Side-chain changes in a minibinder against an Ilumatobacter ABM domain-containing protein

The binder covered a mostly helical surface of its target, an ABM domain-containing protein from Ilumatobacter. On this patch, a phenylalanine, a leucine and several alanines lay among polar and charged side chains, with a lysine contributed by a strand. All structures and outcomes were model predictions, and experiments might show different effects on binding.

Target sequence: MTLMLAHEDYVQRGRRNYGQIMLIVAGSIITESGGREPFFNAVQPMVSATREEPGCHEYAFTPDPTDDNRVLLYELWEDQAALDRHFSSAHMADWQEKRKCLAIARASIKKYTISSVADLG

Starting binder sequence: GKSESLEIELNQRLGKMILAIMQEIRADDSLDEKEKLRKLAKEMYRRFKEMEAKDPDLKLLSKEDVAFYFIQALYFFADSSEAVEEVLEELQ

A model of the two together, with the target as the first chain:
């Protein structure tokens, strides 16, 4: 019962945004050894501010549970205009400076244009 | 510090300029994607030089950092990374 109610609430929020051409930004960031914890500490203000942006539906950096140096990134944006505003935001400008001091070895991040969405549960 | 805080403010001004250009170019239905990317690249440099002439603090931003920011803007704007790469090669 409770799981079904939570699922229905989630589906309703996604349904309200479904009719737009949404974007996924996703990928991974590899840190040098010991670099993942400082990365998470530094990124939190940007995550908090980004989640308040109009048109941001998801914004998450999460640890890879099987690779201590790998961070997974998942973003869901209402449309390209929302992503453009995010790029130019004050918290992104702040992040551009902060990340220069982090031990990031490489990143592989892509933008995906969503052509269709189907619920899997 | 003060210099670090000022650079953040300057990057914010640069971001606002870039957003304004993006919005103007996206509204121009007469341009295809590569034409839009060429115009975005040219307008970002032109307006940055105008801003820099009026505010010497913008020289605190390294040329490399500004170029990187403009290249990121092209990738954020574009539908295709191939289109960005082709435009950048043409502008060399």
């Amino acid at each position: 019962m409770t799981l079904m109610l939570a699922h229905e609430d989630y589906v309703q929020r996604g349904r309200r945004n479904y009719g737009q051409i949404m974007l996924i930004v996703a990928g991974s960031i590899i840190t040098e050894s010991g670099g993942r914890e400082p990365f998470f500490n530094a990124v939190q203000p940007m995550v908090s501010a980004t989640r308040e942006e109009p048109g941001c539906h998801e914004y998450a950096f999460t640890p890879d549970p099987t690779d201590d140096n790998r961070v997974l990134l998942y973003e869901l944006w209402e449309d390209q205009a929302a992503l453009d505003r995010h790029f130019s935001s004050a918290h992104m400008a702040d992040w551009q400076e902060k990340r220069k001091c982090l031990a990031i070895a490489r990143a592989s991040i892509k933008k995906y244009t969503i052509s269709s969405v189907a619920d899997l549960g | 510090g003060k210099s670090e805080s000022l650079e953040i403010e300057l990057n914010q001004r640069l971001g606002k300029m870039i957003l304004a250009i993006m919005q103007e170019i996206r509204a121009d239905d007469s341009l295809d994607e590569k034409e839009k990317l060429r115009k975005l690249a040219k307008e970002m440099y032109r307006r940055f030089k105008e801003m820099e002439a009026k505010d010497p603090d913008l020289k605190l931003l390294s040329k490399e950092d500004v170029a990187f920011y403009f290249i990121q803007a092209l990738y954020f704007f574009a539908d295709s990374s191939e289109a960005v790469e082709e435009v950048l090669e043409e502008l060399q």

The 92-residue binder met the target mainly through its helices 1 and 4, both of which rested against target Phe87. In each round, a script made one or more swaps in the parent sequence, meaning the best binder so far, and the variant was compared with that parent. Swapped residues were always the binder's.

Round 1 changed arginine 26 to tyrosine on helix 1, and tyrosine 69 to phenylalanine and phenylalanine 76 to isoleucine on helix 4. Arg26 had touched target Gln80 and formed a salt bridge with target Asp84. Both aromatic residues had met target Phe87, with Phe76 also touching target Leu83 and making backbone hydrogen bonds to target Gln80 and Lys111. Predicted affinity decreased sharply. The variant could not be placed reliably on the target, and no single swap could be blamed.

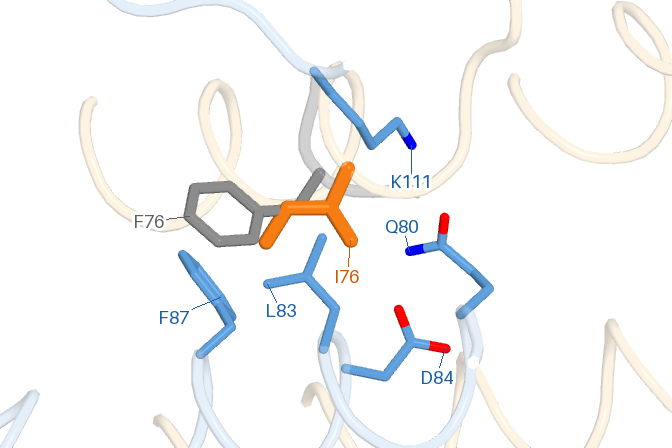
Phenylalanine 76 to isoleucine, overlaid on the parent pose near target Leu83 and Phe87, with the old side chain gray, the new one orange and target residues blue. These views use one predicted model apiece and draw its polar contacts as dashes; a bond that most other predictions lack is treated as absent in the text.

In round 2, the only swap was alanine 73 to leucine, where a methyl group on helix 4 had rested against target Phe87. The result was a large predicted loss. No dependable binding arrangement emerged, suggesting that there was too little room beside the ring for leucine.

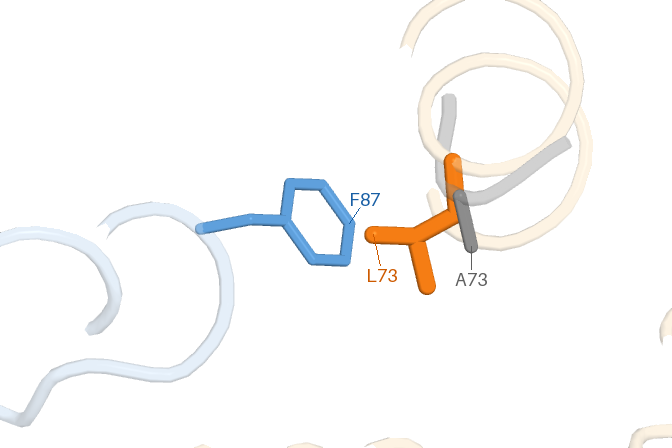
Alanine 73 to leucine, overlaid on the parent pose beside target Phe87.

Round 3 combined glutamate 7 to arginine, leucine 19 to valine and arginine 26 to valine, all on helix 1. Glu7 had sat near the similarly charged target Glu97, Leu19 had lain against target Asp84 and Arg85, and Arg26 had paired with that aspartate. The set was predicted to weaken binding greatly. The binder shifted, with Arg7 pairing with target Glu97, Val19 meeting target Asp84 and Ser88, and Val26 reaching target Tyr18. Target Asp84 lost both its salt bridge and its contact with binder Met22, which may have outweighed the new interactions.

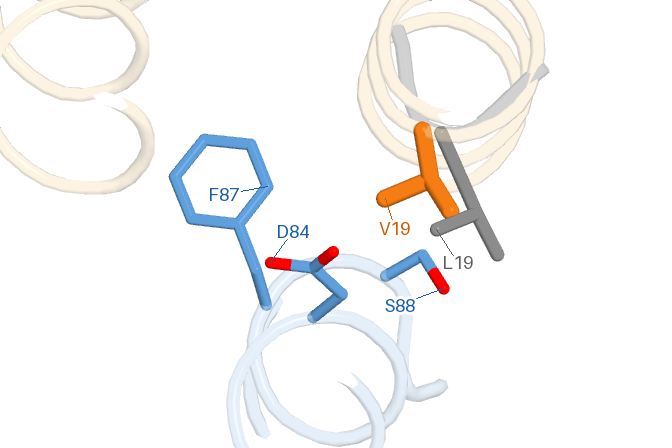
Leucine 19 to valine near target Asp84, Phe87 and Ser88, with the parent overlaid on the variant's pose.

Round 4 changed only leucine 19 to isoleucine, at the contact with target Asp84 and Arg85. Predicted affinity decreased steeply. Ile19 kept both neighbors and added target Ser88, so the contacts did not explain the loss. One possibility was that isoleucine, which branches next to the backbone, suited the helix less well.

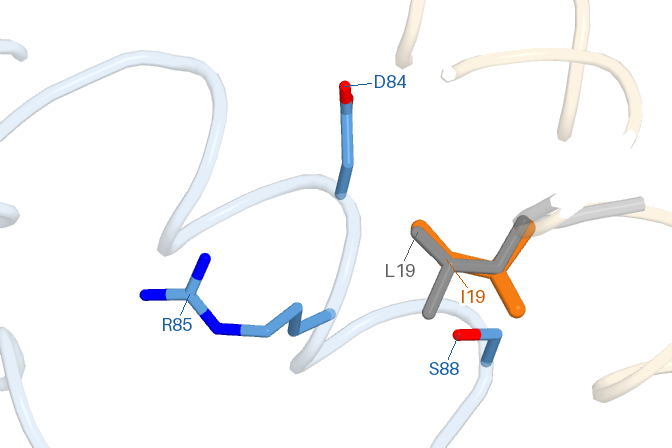
Leucine 19 to isoleucine beside target Asp84, Arg85 and Ser88.

Lysine 16 to histidine, arginine 26 to threonine and glutamine 72 to threonine made up round 5. On helix 1, Lys16 had grazed target Ser88 and Arg26 had paired with target Asp84. On helix 4, Gln72 had touched target Phe87 and hydrogen bonded to target Gln96. A predicted loss followed. His16 remained peripheral and binder Phe77 gained contact with target Asp84, but the short threonines made neither the salt bridge nor the hydrogen bond. Either absence could have mattered.

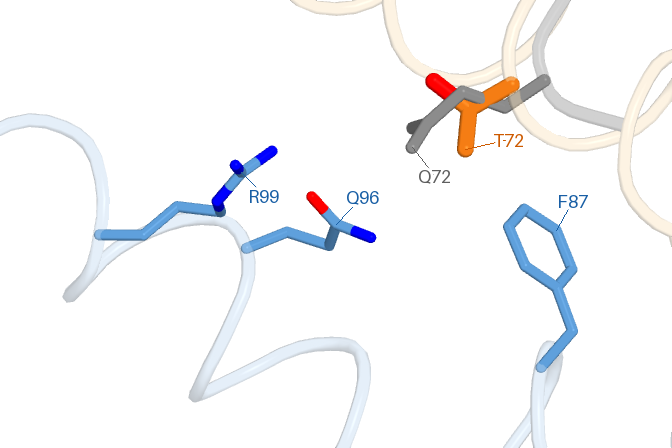
Glutamine 72 to threonine with target Phe87, Gln96 and Arg99.

Round 6 introduced glutamine 12 to arginine, arginine 26 to tyrosine and phenylalanine 76 to isoleucine. Gln12, on helix 1, had touched target Ala90, Arg26 had engaged target Gln80 and Asp84, and Phe76 had covered target Leu83 and Phe87. Together they were predicted to weaken binding. Arg12 added target Ala93 and a salt bridge to target Asp94, while Ile76 kept the old partners. The likely costs were the missing charge pair at position 26 and the smaller surface of isoleucine.

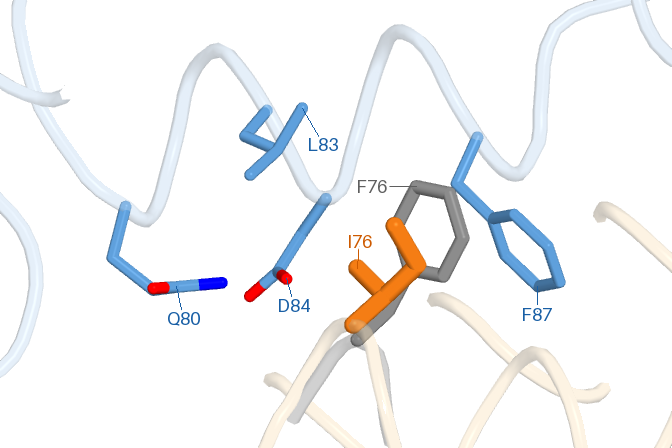
Phenylalanine 76 to isoleucine among target Gln80, Leu83, Asp84 and Phe87.

In round 7, leucine 19 to glutamine put a polar amide where leucine had lain across target Asp84 and Arg85. The predicted loss was large. Gln19 left both residues and rested on target Ser88. Even charged residues offer nonpolar carbon stems, which leucine probably covered better.

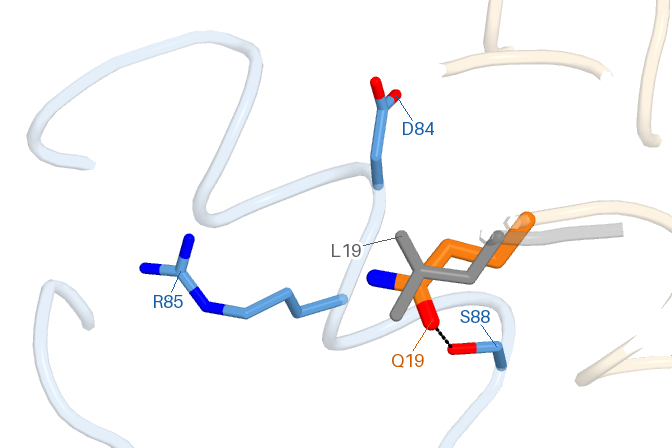
Leucine 19 to glutamine near target Asp84, Arg85 and Ser88.

Round 8 brought together glutamate 7 to aspartate, leucine 19 to histidine and tyrosine 69 to isoleucine. Glu7 had faced target Glu97, Leu19 target Asp84 and Arg85, and Tyr69 target Phe87. Predicted affinity decreased. Asp7 left the like charges close together and His19 kept leucine's partners while adding target Ser88, but Ile69 only skimmed target Phe87 and Gln96. Reduced aromatic packing was a plausible contributor.

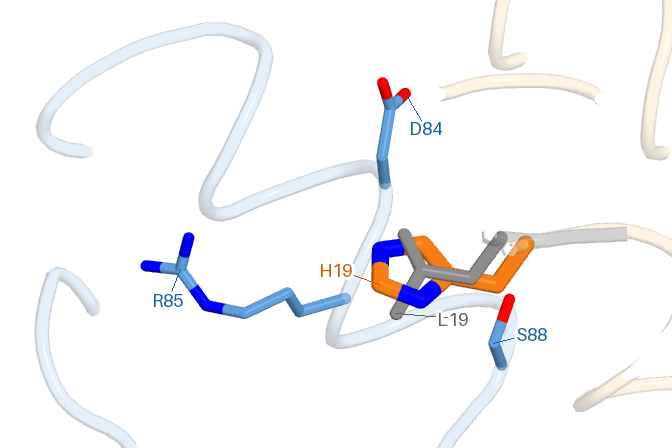
Leucine 19 to histidine alongside target Asp84, Arg85 and Ser88.

The swaps in round 9 were glutamate 7 to lysine, isoleucine 18 to glutamate and phenylalanine 68 to tyrosine. On helix 1, Glu7 had been near target Glu97 and Ile18 against target Phe87, while Phe68 on helix 4 had brushed target Arg99. This combination was predicted to weaken binding severely. Its position on the target was uncertain. A charge beside the nonpolar ring of target Phe87 was a likely cause, though that swap was not isolated.

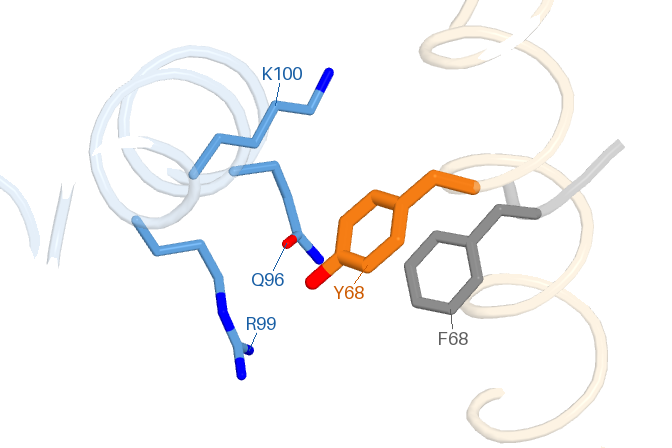
Phenylalanine 68 to tyrosine with target Gln96, Arg99 and Lys100.

Round 10, still built on the starting binder, changed serine 3 to arginine, asparagine 11 to tyrosine and methionine 22 to lysine along helix 1. Ser3 had lacked a steady partner, Asn11 had hydrogen bonded to target Glu97, and Met22 had touched target Asp84 and Phe87. Predicted affinity increased, and all three swaps entered the parent sequence. Tyr11 lay against target Ala93 and Gln96, Lys22 formed a salt bridge with target Asp84, and Arg3 made no lasting contact. Binder Gln12 also reached target Ala93, and binder Tyr69 reached target Gln96. The broader packing and added charge pair probably helped, but their shares could not be separated.

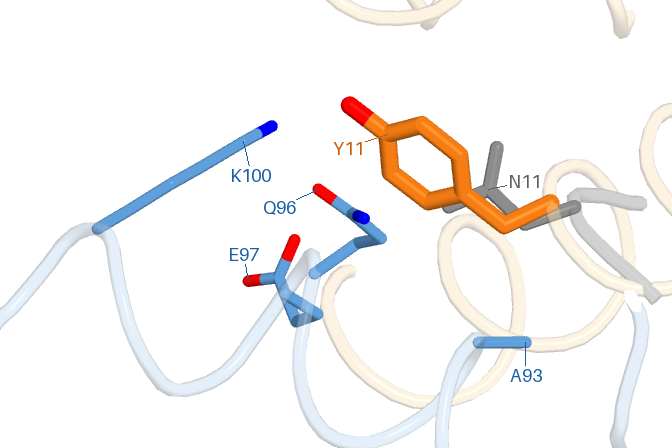
Asparagine 11 to tyrosine near target Ala93, Gln96, Glu97 and Lys100.

Round 11 applied isoleucine 8 to glycine, tyrosine 11 to phenylalanine and tyrosine 69 to phenylalanine to the new parent. Ile8, on helix 1, had covered target Asp94 and Glu97. Both tyrosines had touched target Gln96, with Tyr11 also on target Ala93 and Tyr69 on target Phe87. The outcome was a predicted loss. Both rings kept their partners, whereas Gly8 offered only a backbone hydrogen bond to target Glu97, and binder Gln12 lost target Ala93. Glycine may have cost packing and helix stability, although the missing hydroxyls could also have mattered.

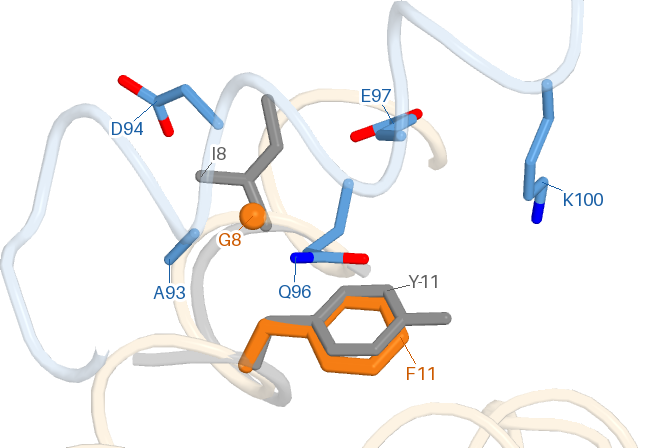
Tyrosine 11 to phenylalanine and isoleucine 8 to glycine, with target Ala93, Asp94, Gln96 and Glu97.

In round 12, phenylalanine 76 to isoleucine appeared alone, replacing the ring that had rested on target Leu83 and Phe87. Predicted affinity decreased greatly. The binder no longer had a well-defined placement, suggesting that a compact, branched side chain could not substitute for the broad aromatic face.

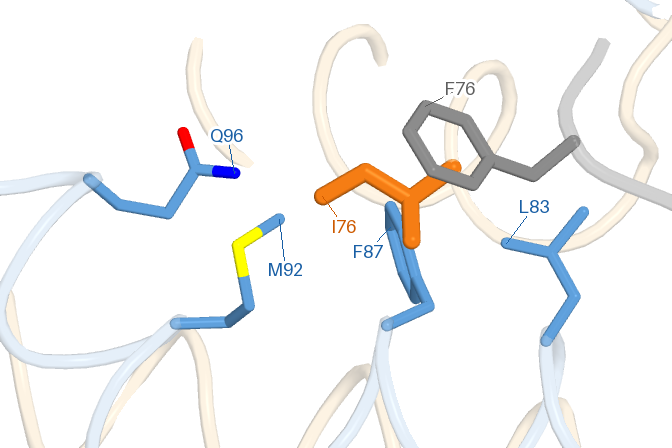
Phenylalanine 76 to isoleucine, overlaid on the parent pose near target Leu83, Phe87, Met92 and Gln96.

Round 13 changed phenylalanine 68 to tryptophan, at a site that had only grazed target Arg99. Predicted affinity was essentially unchanged, and the parent sequence was retained. The larger ring made fuller contact with that arginine, but covering a flexible side chain there apparently added little.

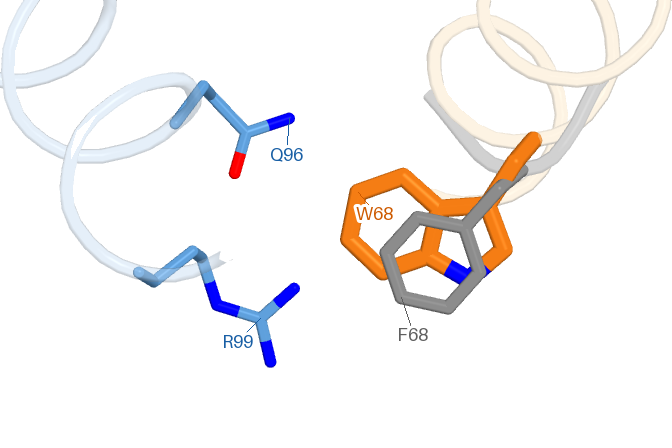
Phenylalanine 68 to tryptophan beside target Gln96 and Arg99.

Glutamine 72 to leucine followed in round 14. The glutamine had lain against target Phe87 while hydrogen bonding to target Gln96. The swap was predicted to weaken binding. Leu72 kept the ring contact but could not make the hydrogen bond. Threonine had lost the same bond in round 5, consistent with a need for both reach and a polar tip.

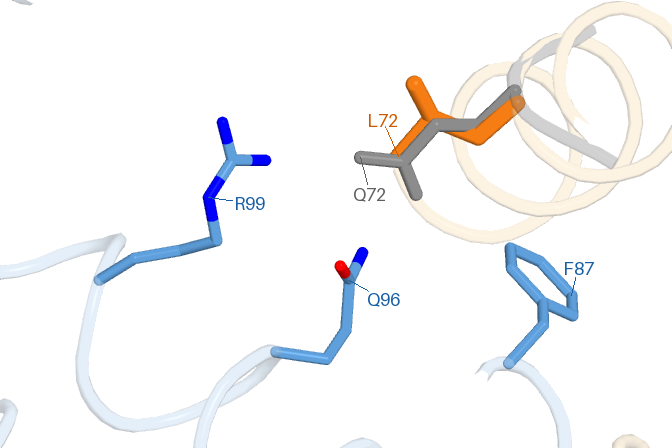
Glutamine 72 to leucine near target Phe87, Gln96 and Arg99.

Round 15 changed phenylalanine 77 to leucine at the end of helix 4, where the ring had made only glancing contact with target Gln80, Asp84 and Lys111. A large predicted loss resulted. No reliable complex emerged, which such light contacts did not explain. The ring may instead have supported the binder's own fold.

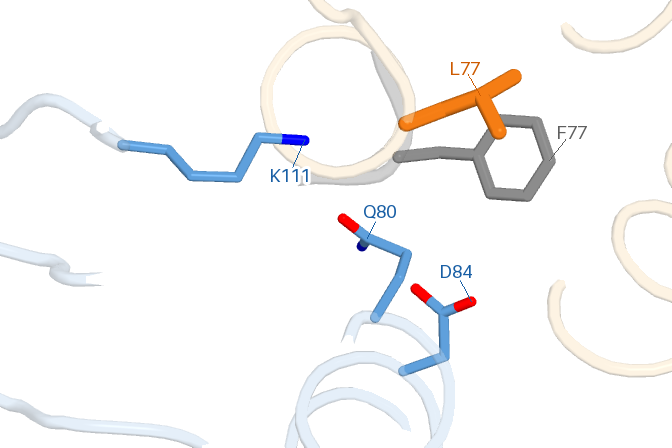
Phenylalanine 77 to leucine with target Gln80, Asp84 and Lys111.

In round 16, tyrosine 11 to alanine replaced the ring lying on target Ala93 and Gln96 with a methyl group. Predicted affinity decreased sharply. The binding geometry became uncertain, probably because alanine was too small to cover this part of the target helix.

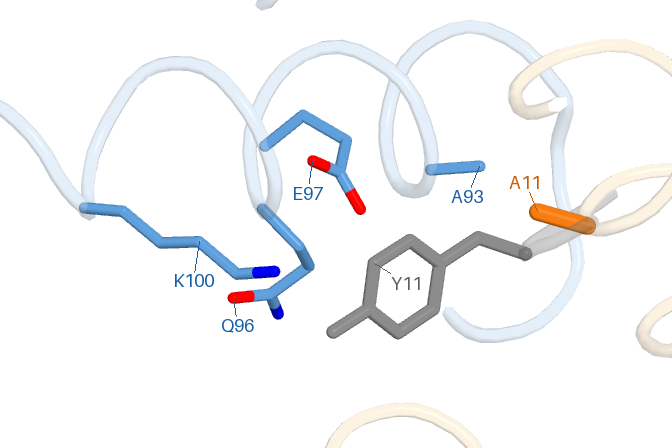
Tyrosine 11 to alanine near target Ala93, Gln96, Glu97 and Lys100.

Round 17 combined glutamine 12 to lysine, phenylalanine 76 to isoleucine and alanine 78 to glycine. Gln12 had touched target Ala90 and Ala93, and Phe76 target Leu83 and Phe87. Ala78, in the loop after helix 4, had made a backbone hydrogen bond to target Lys111. The set was predicted to weaken binding greatly. There was no trustworthy pose to inspect, but the swap at position 76 could have sufficed, given round 12.

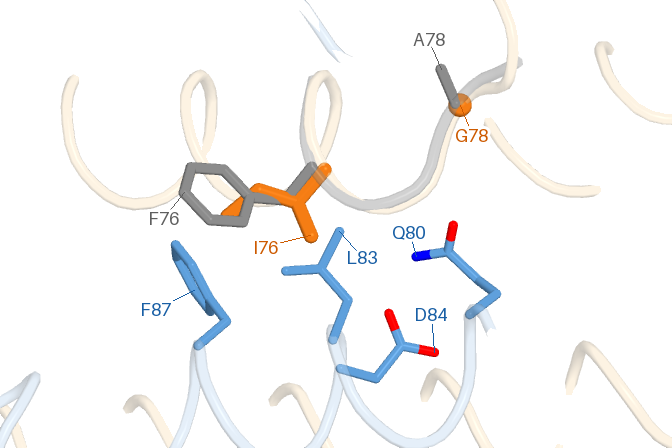
Phenylalanine 76 to isoleucine and alanine 78 to glycine, overlaid on the parent pose near target Gln80, Leu83 and Phe87.

Round 18 changed glutamine 12 to lysine, phenylalanine 68 to aspartate and phenylalanine 76 to isoleucine. Gln12 had met target Ala90 and Ala93, Phe68 had brushed target Arg99, and Phe76 had covered target Leu83 and Phe87. Predicted affinity decreased. Lys12 kept only target Ala90, Asp68 had no steady partner, and Ile76 preserved the old contacts. Reduced packing may have contributed, but the contacts did not show why this loss was milder than with Ile76 alone.

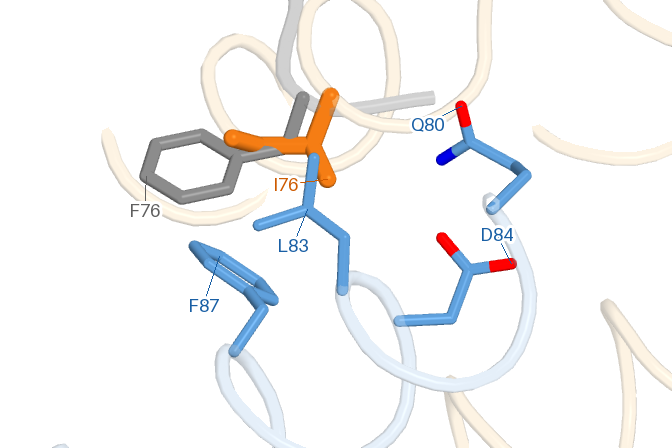
Phenylalanine 76 to isoleucine beside target Gln80, Leu83, Asp84 and Phe87.

In round 19, the single swap was glutamate 7 to arginine. In the parent sequence, Glu7 had formed a salt bridge with target Lys100 while pressing against the negatively charged target Glu97. The result was a predicted gain, and the swap was kept. Arg7 rested on target Glu97 and formed a salt bridge with it, at the price of a like charge near target Lys100. Pairing with the glutamate apparently mattered more. The same swap had been part of the large predicted loss in round 3, which therefore probably reflected the accompanying valines or the different parent.

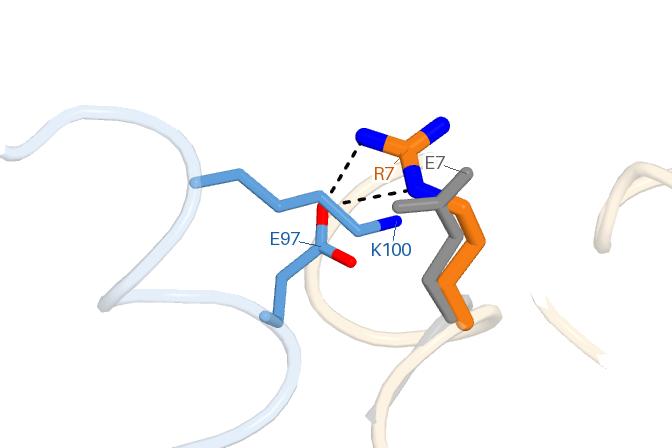
Glutamate 7 to arginine with target Glu97 and Lys100.

The best design overall came from round 19 and carried serine 3 to arginine, glutamate 7 to arginine, asparagine 11 to tyrosine and methionine 22 to lysine. It showed a large predicted gain over the starting binder, and its interface was modelled with confidence.

Final binder sequence: GKRESLRIELYQRLGKMILAIKQEIRADDSLDEKEKLRKLAKEMYRRFKEMEAKDPDLKLLSKEDVAFYFIQALYFFADSSEAVEEVLEELQ

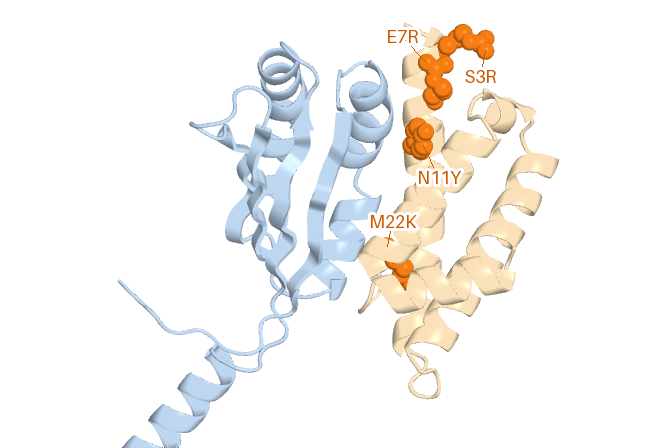
The whole final complex, with the target pale blue, the binder pale orange and side chains that differ from the start as orange spheres.

Taken together, the predictions favored a binder that surrounded target Phe87 with a nonpolar Ile18, aromatic Tyr69 and Phe76, a small Ala73, and a Gln72 whose amide also reached target Gln96. Single swaps supported the choices at positions 72, 73 and 76, while the evidence for 18 and 69 came from combinations. On helix 1, they favored a ring at position 11 over target Ala93 and Gln96, and leucine at 19 across target Asp84 and Arg85. The preferred design also answered the target's acidic residues with positive charges, setting binder Arg7 against target Glu97 and, on less direct evidence, binder Lys22 and Arg26 against target Asp84.

Binder position 68 tolerated a larger ring without benefit. The predictions argued against added bulk at 73, removal of the polar tip at 72, and loss of the rings at 11, 76 or 77. They also disfavored seemingly mild exchanges such as isoleucine for leucine at 19, even when every contact partner was retained.